A methionine on a loop, flanked by a phenylalanine and a second methionine, is the landmark of this site on the coenzyme Q-binding protein COQ10 START domain-containing protein from Chlorobiaceae. The binder is a 64-residue miniprotein with two helices. All structures and binding effects here are computational predictions, not experimental measurements.

Target sequence: MNLHTKTWVQRLPVPIDVAWDFFSQPGNLARITPPEMMLKAEGGNAGTAIYEGMKLNFVLYPFMMIPVRWTTEIMKVSKPDFFEDRQLSGPYEQWYHRHLFRDIEGGTEMTDIVEYALPFDLFGEVVEALIVGPRLDEVFEYRRCRVAEILGEMASETR

Starting binder: NPKLRATKRGVAFMIRGLRKLIRDLENSDDDGDDSRYMLRMSKAQLRRAVAAYRKLSEIERELQ

Predicted structure:
Amino acid sequence: MNLHTKTWVQRLPVPIDVAWDFFSQPGNLARITPPEMMLKAEGGNAGTAIYEGMKLNFVLYPFMMIPVRWTTEIMKVSKPDFFEDRQLSGPYEQWYHRHLFRDIEGGTEMTDIVEYALPFDLFGEVVEALIVGPRLDEVFEYRRCRVAEILGEMASETR
Amino acid sequence: NPKLRATKRGVAFMIRGLRKLIRDLENSDDDGDDSRYMLRMSKAQLRRAVAAYRKLSEIERELQ
């Protein structure tokens, strides 16, 4: 089983508590997920903040044609600095997602770290390299764009 | 290799589904922004799936 790690960093012109409140409400996830994934959160957790042990149930179409049920659990919450979730049931062999928030000059730096592994018997490393990895990059680029629309963009010093 | 062949079949299923979705989108009367986005994304996923299928086929030939 090969474990893969992807990291995304985004700088937001809002106080850390504003960033935290946005990302720590599962109901906001659909707003920043590509619409073709048709993500739906199931159960009564759309209007509540996360807490340790909270289970999140989703139905989505990650590759447009096959619905996937995905259950995650919130593992750790350290407001306003980070929260973490892992897959309990879903398409991955492993999935662990860390959401990190740090105060910076003029706003907040938000970091997503995803560690994942595919079922080797079902997908293999070719499928990860050519299909799954690139799709994850696509999903997080959409997320970055939508977050910038909702919470703003910081001015960049360099290109 | 039975695992390699099973993986190839899964990717082939994905390719067939994406081709059908693309045909349906292209034949639709709906040409709005949402439809064009879906078509663009479906085509990108199809290109990746085709590339993966080709690579798996190359690996299969090397194992013979």

The methionine is target M64, in the loop from P62 to I66. Nearby, the target offers a helical hydrophobic surface (F123, V126, L130, I131) and two glutamates, E36 and E138. The binder's first helix meets the loop, F123 and I131, while its second runs from target P35 past E138 to V126. Each round makes substitutions in the running best, initially the starting binder.

## Round 1: V11W+Y37N

Binder V11, in the first helix, grazes target V127 and I131; Y37, in the second, lies against target P35 and E36 and hydrogen-bonds to the latter. Predicted affinity falls steeply with the two substitutions. The variant cannot be placed reliably on the target. Tryptophan may be too bulky and asparagine too short, but their effects cannot be separated.

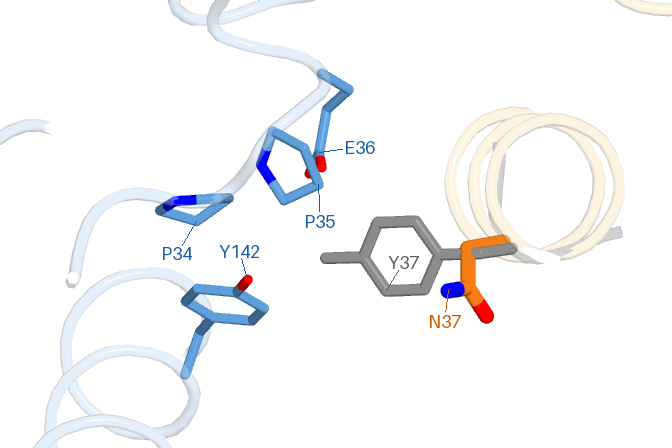
Y37N near target P35, E36 and Y142, with the variant overlaid on the earlier pose (old side chain gray, new one orange, target residues blue). Each close-up shows one of several predicted models, with close polar atoms joined by dashes; the description keeps to bonds found in a majority of the models.

## Round 2: M38S+Q45Y

In the second helix, binder M38 rests against target E36, and Q45 against target F63 and M64. The pair scores below the running best in silico. Its binding pose is uncertain, so I can only suggest that serine gives up useful surface, or that a rigid tyrosine fits poorly beside the loop.

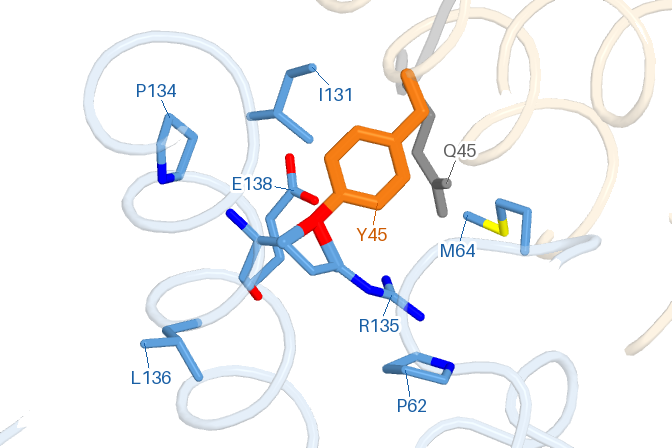
Q45Y among target P62, M64, I131, P134 and E138.

## Round 3: F13R

Binder F13 reaches from the first helix to target I66. With arginine there, predicted affinity is essentially unchanged, and the running best stays. The arginine only brushes target M65 and I66, and binder L18 loses its contact with M65. Apparently these contacts at the end of the loop contribute little.

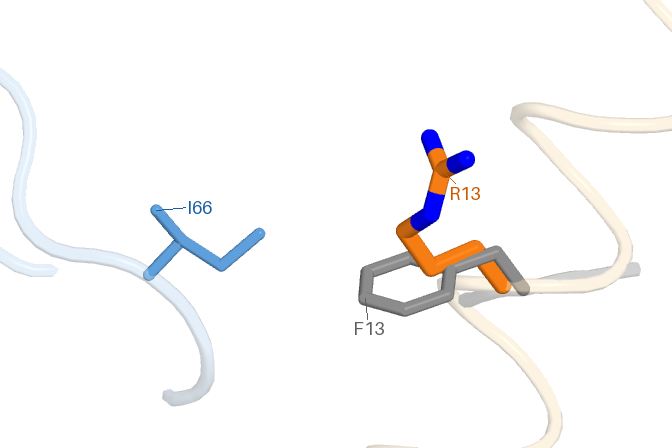
F13R beside target I66.

## Round 4: F13L+M38N

These substitutions replace the binder's ring at target I66 and its methionine at target E36. Together they are predicted to impair binding. L13 makes no consistent contact, N38 just skims target E36 and M64, and binder Y37 picks up target Y142. Since position 13 has already tolerated arginine, I suspect the short, polar asparagine.

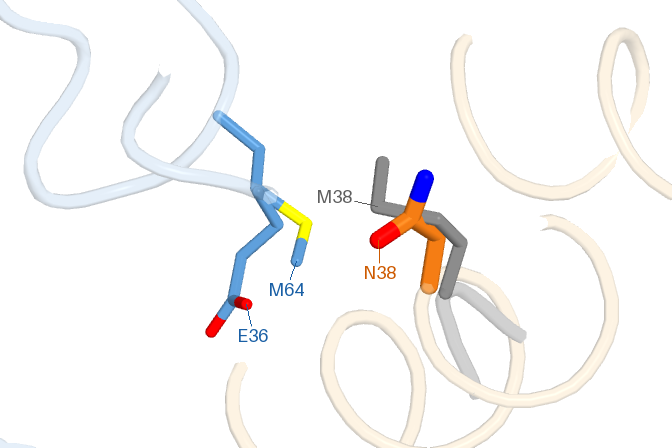
M38N near target E36 and M64.

## Round 5: R48H

Binder R48, midway along the second helix, lies against target P134 and forms a salt bridge with target E138. The histidine variant underperforms in silico. H48 keeps P134 and hydrogen-bonds to the backbone of target L130, but the salt bridge is gone. Elsewhere, binder Y37 gains target Y142, while F13 and M41 lose target I66 and M64. A shorter, mostly neutral side chain probably cannot replace the charge pair.

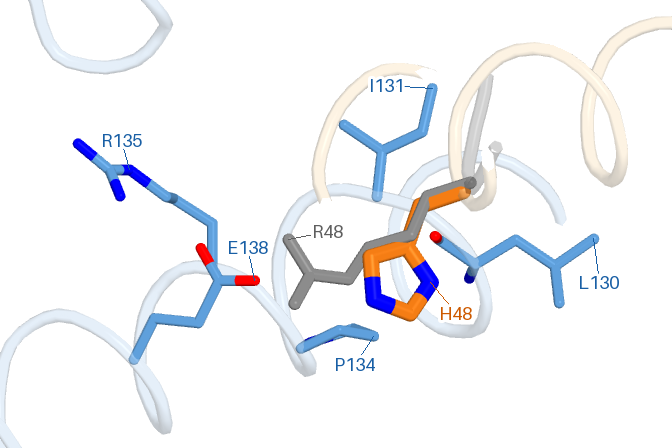
R48H with target L130, P134 and E138.

## Round 6: S42W+A52I

Both positions hold small residues in the second helix: binder S42 has a glancing contact with target M64, and A52 sits against target L130 and I131. The variant scores far below the running best in the predictions. No dependable pose emerges. Added bulk at either position could hold the helix away from the target.

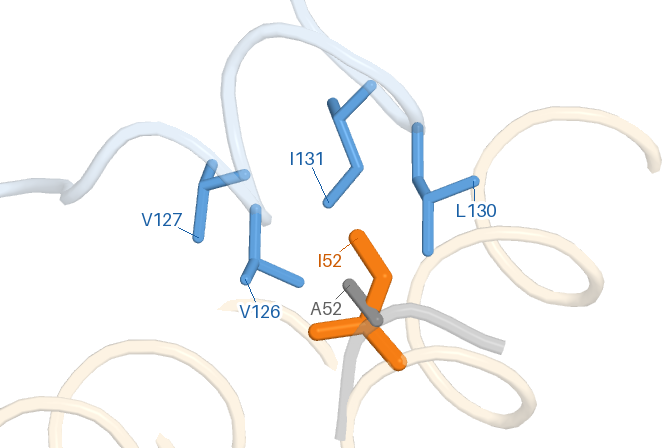
A52I facing target V126, V127, L130 and I131.

## Round 7: K3Y+K55Y

Binder K3, early in the first helix, is marginally in touch with target D121, and K55, late in the second, leans on target V126. Computed affinity falls with tyrosine at both. Y3 reaches target F120 and F123 and Y55 keeps V126, while binder M41 loses target M64. That loss, or the removal of two positive charges, may outweigh the new aromatic contacts.

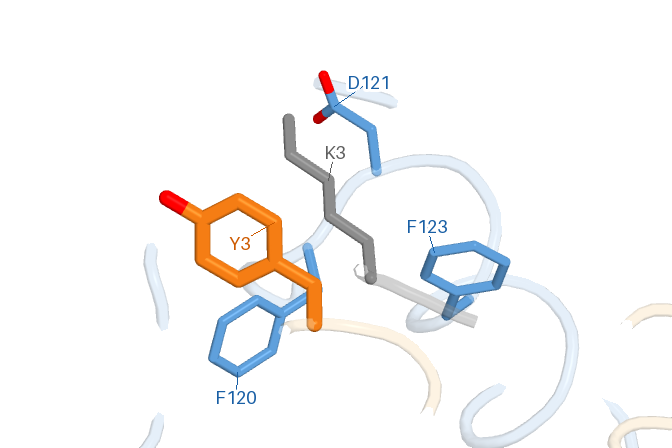
K3Y near target F120, D121 and F123.

## Round 8: K3L

Here only binder K3, the lysine loosely adjoining target D121, is replaced. The variant scores level with the running best in silico and is not kept. Leucine settles against target F120 and F123, as tyrosine did, so extra hydrophobic contact here seems to buy little. That hints at K55Y as the problem in round 7, although neither tyrosine is tested alone.

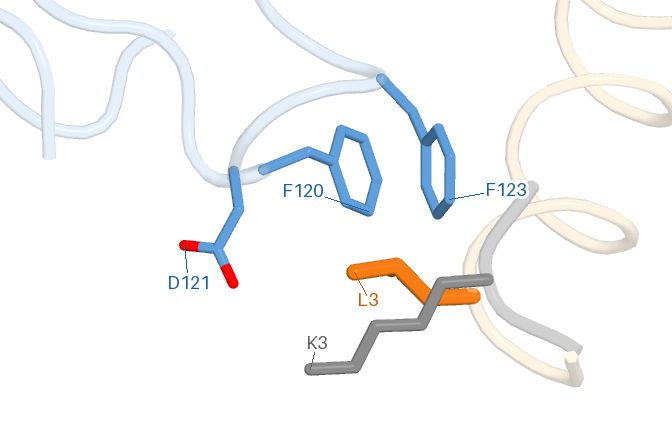
K3L near target F120, D121 and F123.

## Round 9: R48M

Methionine replaces the binder arginine that contacts target P134 and pairs with target E138. This substitution is predicted to impair binding, and the model no longer settles on a pose. Methionine is long and flexible but uncharged. Taken with the histidine result, this suggests that the positive charge matters beyond simply filling the space.

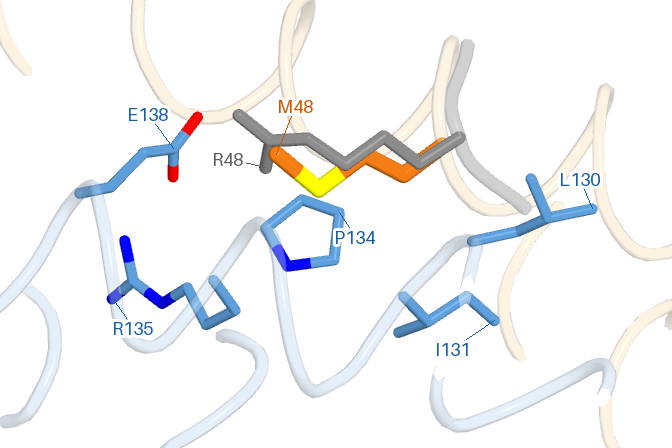
R48M with target L130, P134 and E138.

## Round 10: F13L

Leucine now replaces binder F13, the contact with target I66, on its own. Predicted affinity holds steady, and the running best is retained. L13 finds no regular partner, and binder L18 again lets go of target M65. With F13L neutral by itself, the decline in round 4 points to M38N.

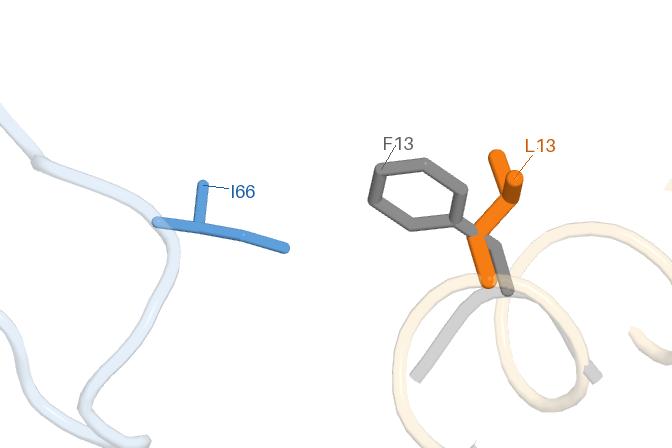
F13L beside target I66.

## Round 11: Q45E+R48W

Binder Q45 contacts target F63 and M64, and R48, a turn further on, contacts target P134 and E138. The double substitution underperforms in silico. Its placement is unresolved, but chemistry suggests two liabilities: tryptophan cannot form the salt bridge, and the new glutamate could repel target E138. Losing the arginine alone has already been costly, so Q45E cannot be judged.

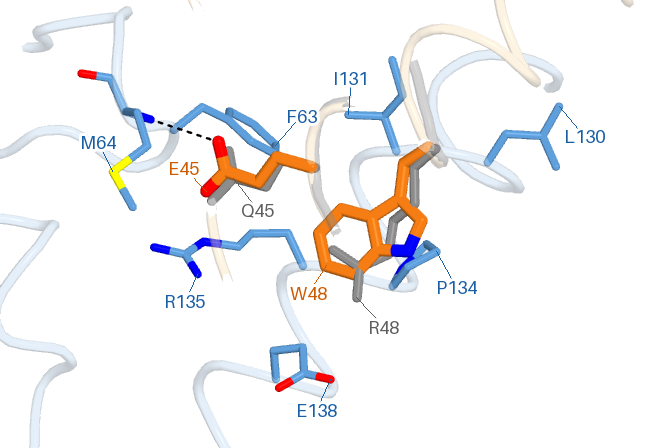
Q45E+R48W with target F63, M64, P134 and E138.

## Round 12: L21F+A52I

Binder L21 meets target M64 from the first helix, while A52 faces target L130 and I131. Enlarging both sends predicted affinity sharply down, with no trustworthy pose to inspect. A52I has now appeared in two large declines, which fits a space too tight for isoleucine, though each time its companion substitution also adds bulk.

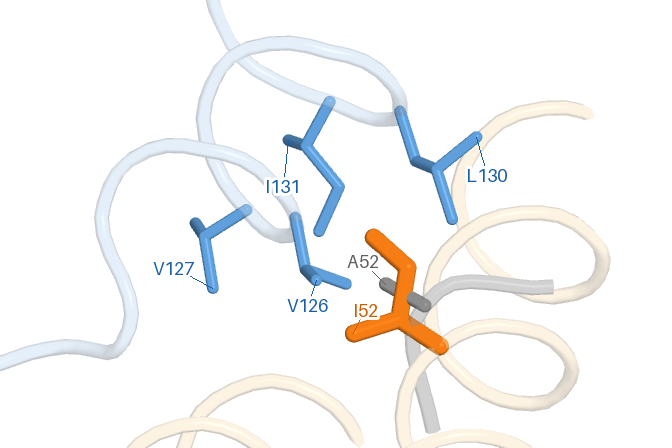
A52I near target V126, V127, L130 and I131.

## Round 13: A49I+A52S

Binder A49 lightly contacts target I131, and A52, on the next turn, lies against L130 and I131. The variant scores below the running best in the calculation. Again the pose is uncertain. Isoleucine may crowd the interface, or the serine hydroxyl may sit poorly against a hydrophobic surface.

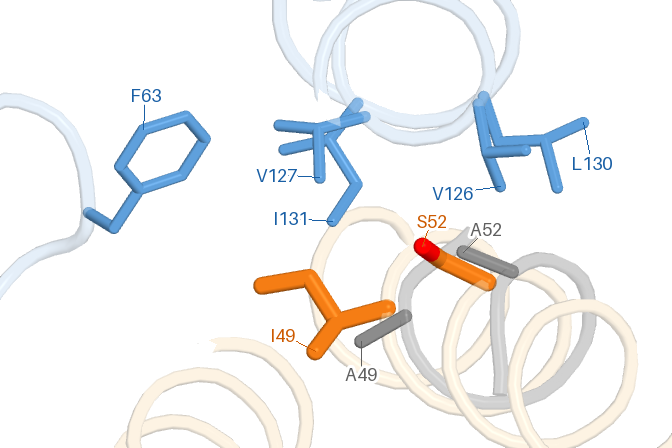
A49I+A52S with target F63, V127, L130 and I131.

## Round 14: Y37R

Binder Y37 covers target P35 and E36, with a hydrogen bond to the glutamate. Predicted affinity rises strongly with arginine, and this variant becomes the running best. R37 keeps P35, adds target Y142 and forms a salt bridge with E36; binder R48 also gains target I131. The likely reason is that a charge pair replaces the hydrogen bond while the long side chain preserves packing. The positive charge of target R135 is close by, but appears to be tolerated.

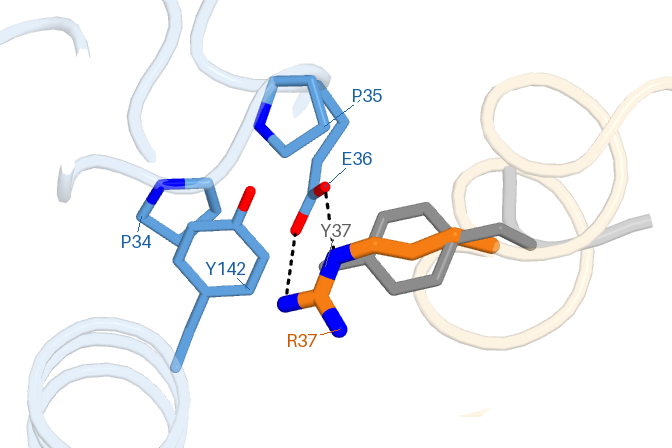
Y37R with target P34, P35, E36 and Y142.

## Round 15: S42A

In the design now carrying Y37R, binder S42 is at the fringe of target M64. Alanine makes no appreciable difference to predicted binding and is not carried forward. It fits more closely against M64, but binder M41 loses target E138, so the small gain and loss may cancel.

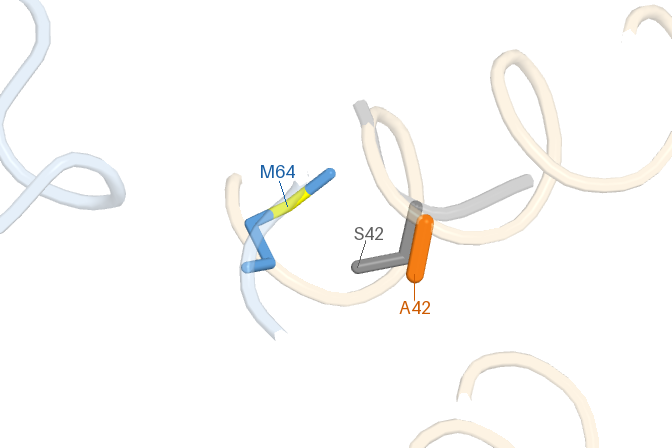
S42A beside target M64.

## Round 16: L18N+D34L

Binder L18, in the first helix, rests on target M65, and D34, early in the second, only approaches target P35. The pair outperforms the running best in silico, and both substitutions join Y37R. N18 has little contact with M65, whereas L34 lies against target P35 and E36. Binder R37 now also packs against E36, which M38 and M41 release, and Q45 trades target M64 for a hydrogen bond to the backbone of target F63. Replacing a negative charge near E36 with a hydrophobic side chain is a plausible explanation, but neither substitution is tested alone.

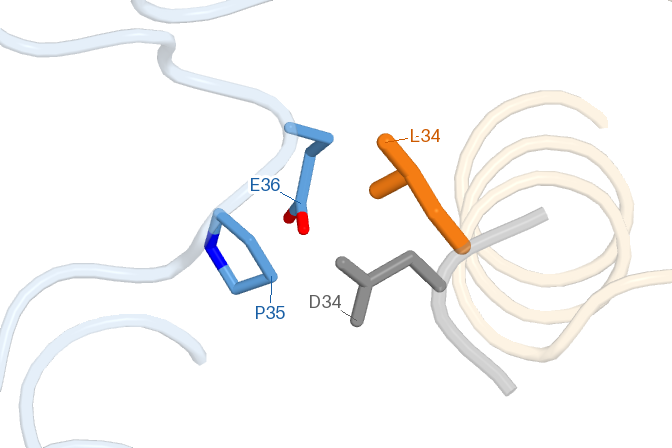
D34L with target P35 and E36.

## Round 17: G32S

Binder G32 lies in the loop between the helices and has no persistent contact with the target. Serine leaves computed affinity about where it was, so the running best stands. It does not engage the target either, which probably explains the indifference.

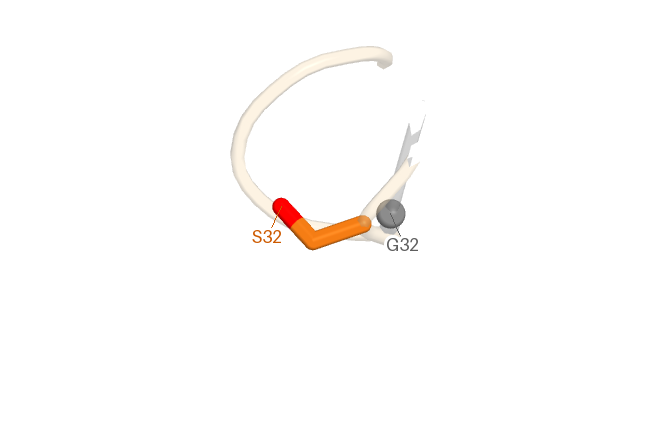
G32S, with no target residue near enough to be drawn.

## What this target wants from a binder

The overall best is the round 16 design, carrying L18N+D34L+Y37R. It scores far above the starting binder in silico, and its modelled interface is confident.

Final binder: NPKLRATKRGVAFMIRGNRKLIRDLENSDDDGDLSRRMLRMSKAQLRRAVAAYRKLSEIERELQ

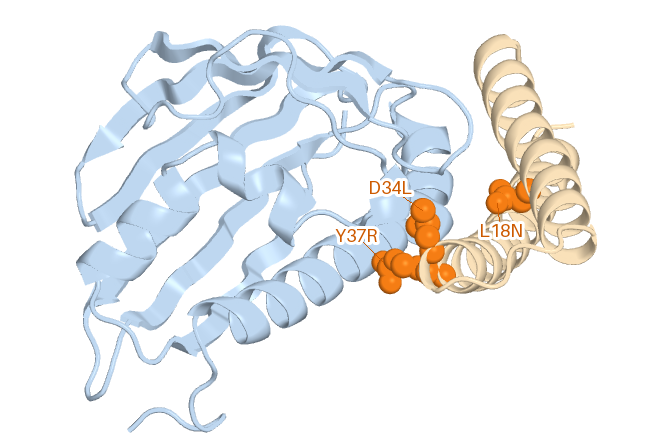
The final complex, with the target pale blue, the binder pale orange and the side chains that differ from the start as orange spheres.

The predictions favor a long, positively charged side chain for each of the two target glutamates: binder R37 for E36 and R48 for E138. Both also lie against a proline, target P35 and P134 respectively. Single substitutions support both positions, making this the firmest lesson. Leucine at binder position 34 appears to suit the P35 and E36 patch, though it arrives together with L18N.

Around these, the modelled interface is largely hydrophobic. Binder L21, M38 and M41 surround target M64, and Q45 hydrogen-bonds to the backbone of target F63. Binder V11, M14 and A52 meet target I131, K55 and L56 cover target V126, and residues from both ends of the binder, including L4, T7, I59 and L63, gather around target F123. Many of these positions are never varied, so their roles rest on the model alone.

The predictions argue against removing the charge at binder position 48 or putting a short, polar residue at 38. They also favor keeping alanine at 52 and avoiding extra bulk at 11, 21, 42, 45 and 49, although that evidence comes entirely from paired substitutions. Binder positions 3, 13 and 32 tolerate the single substitutions tried, with no predicted gain.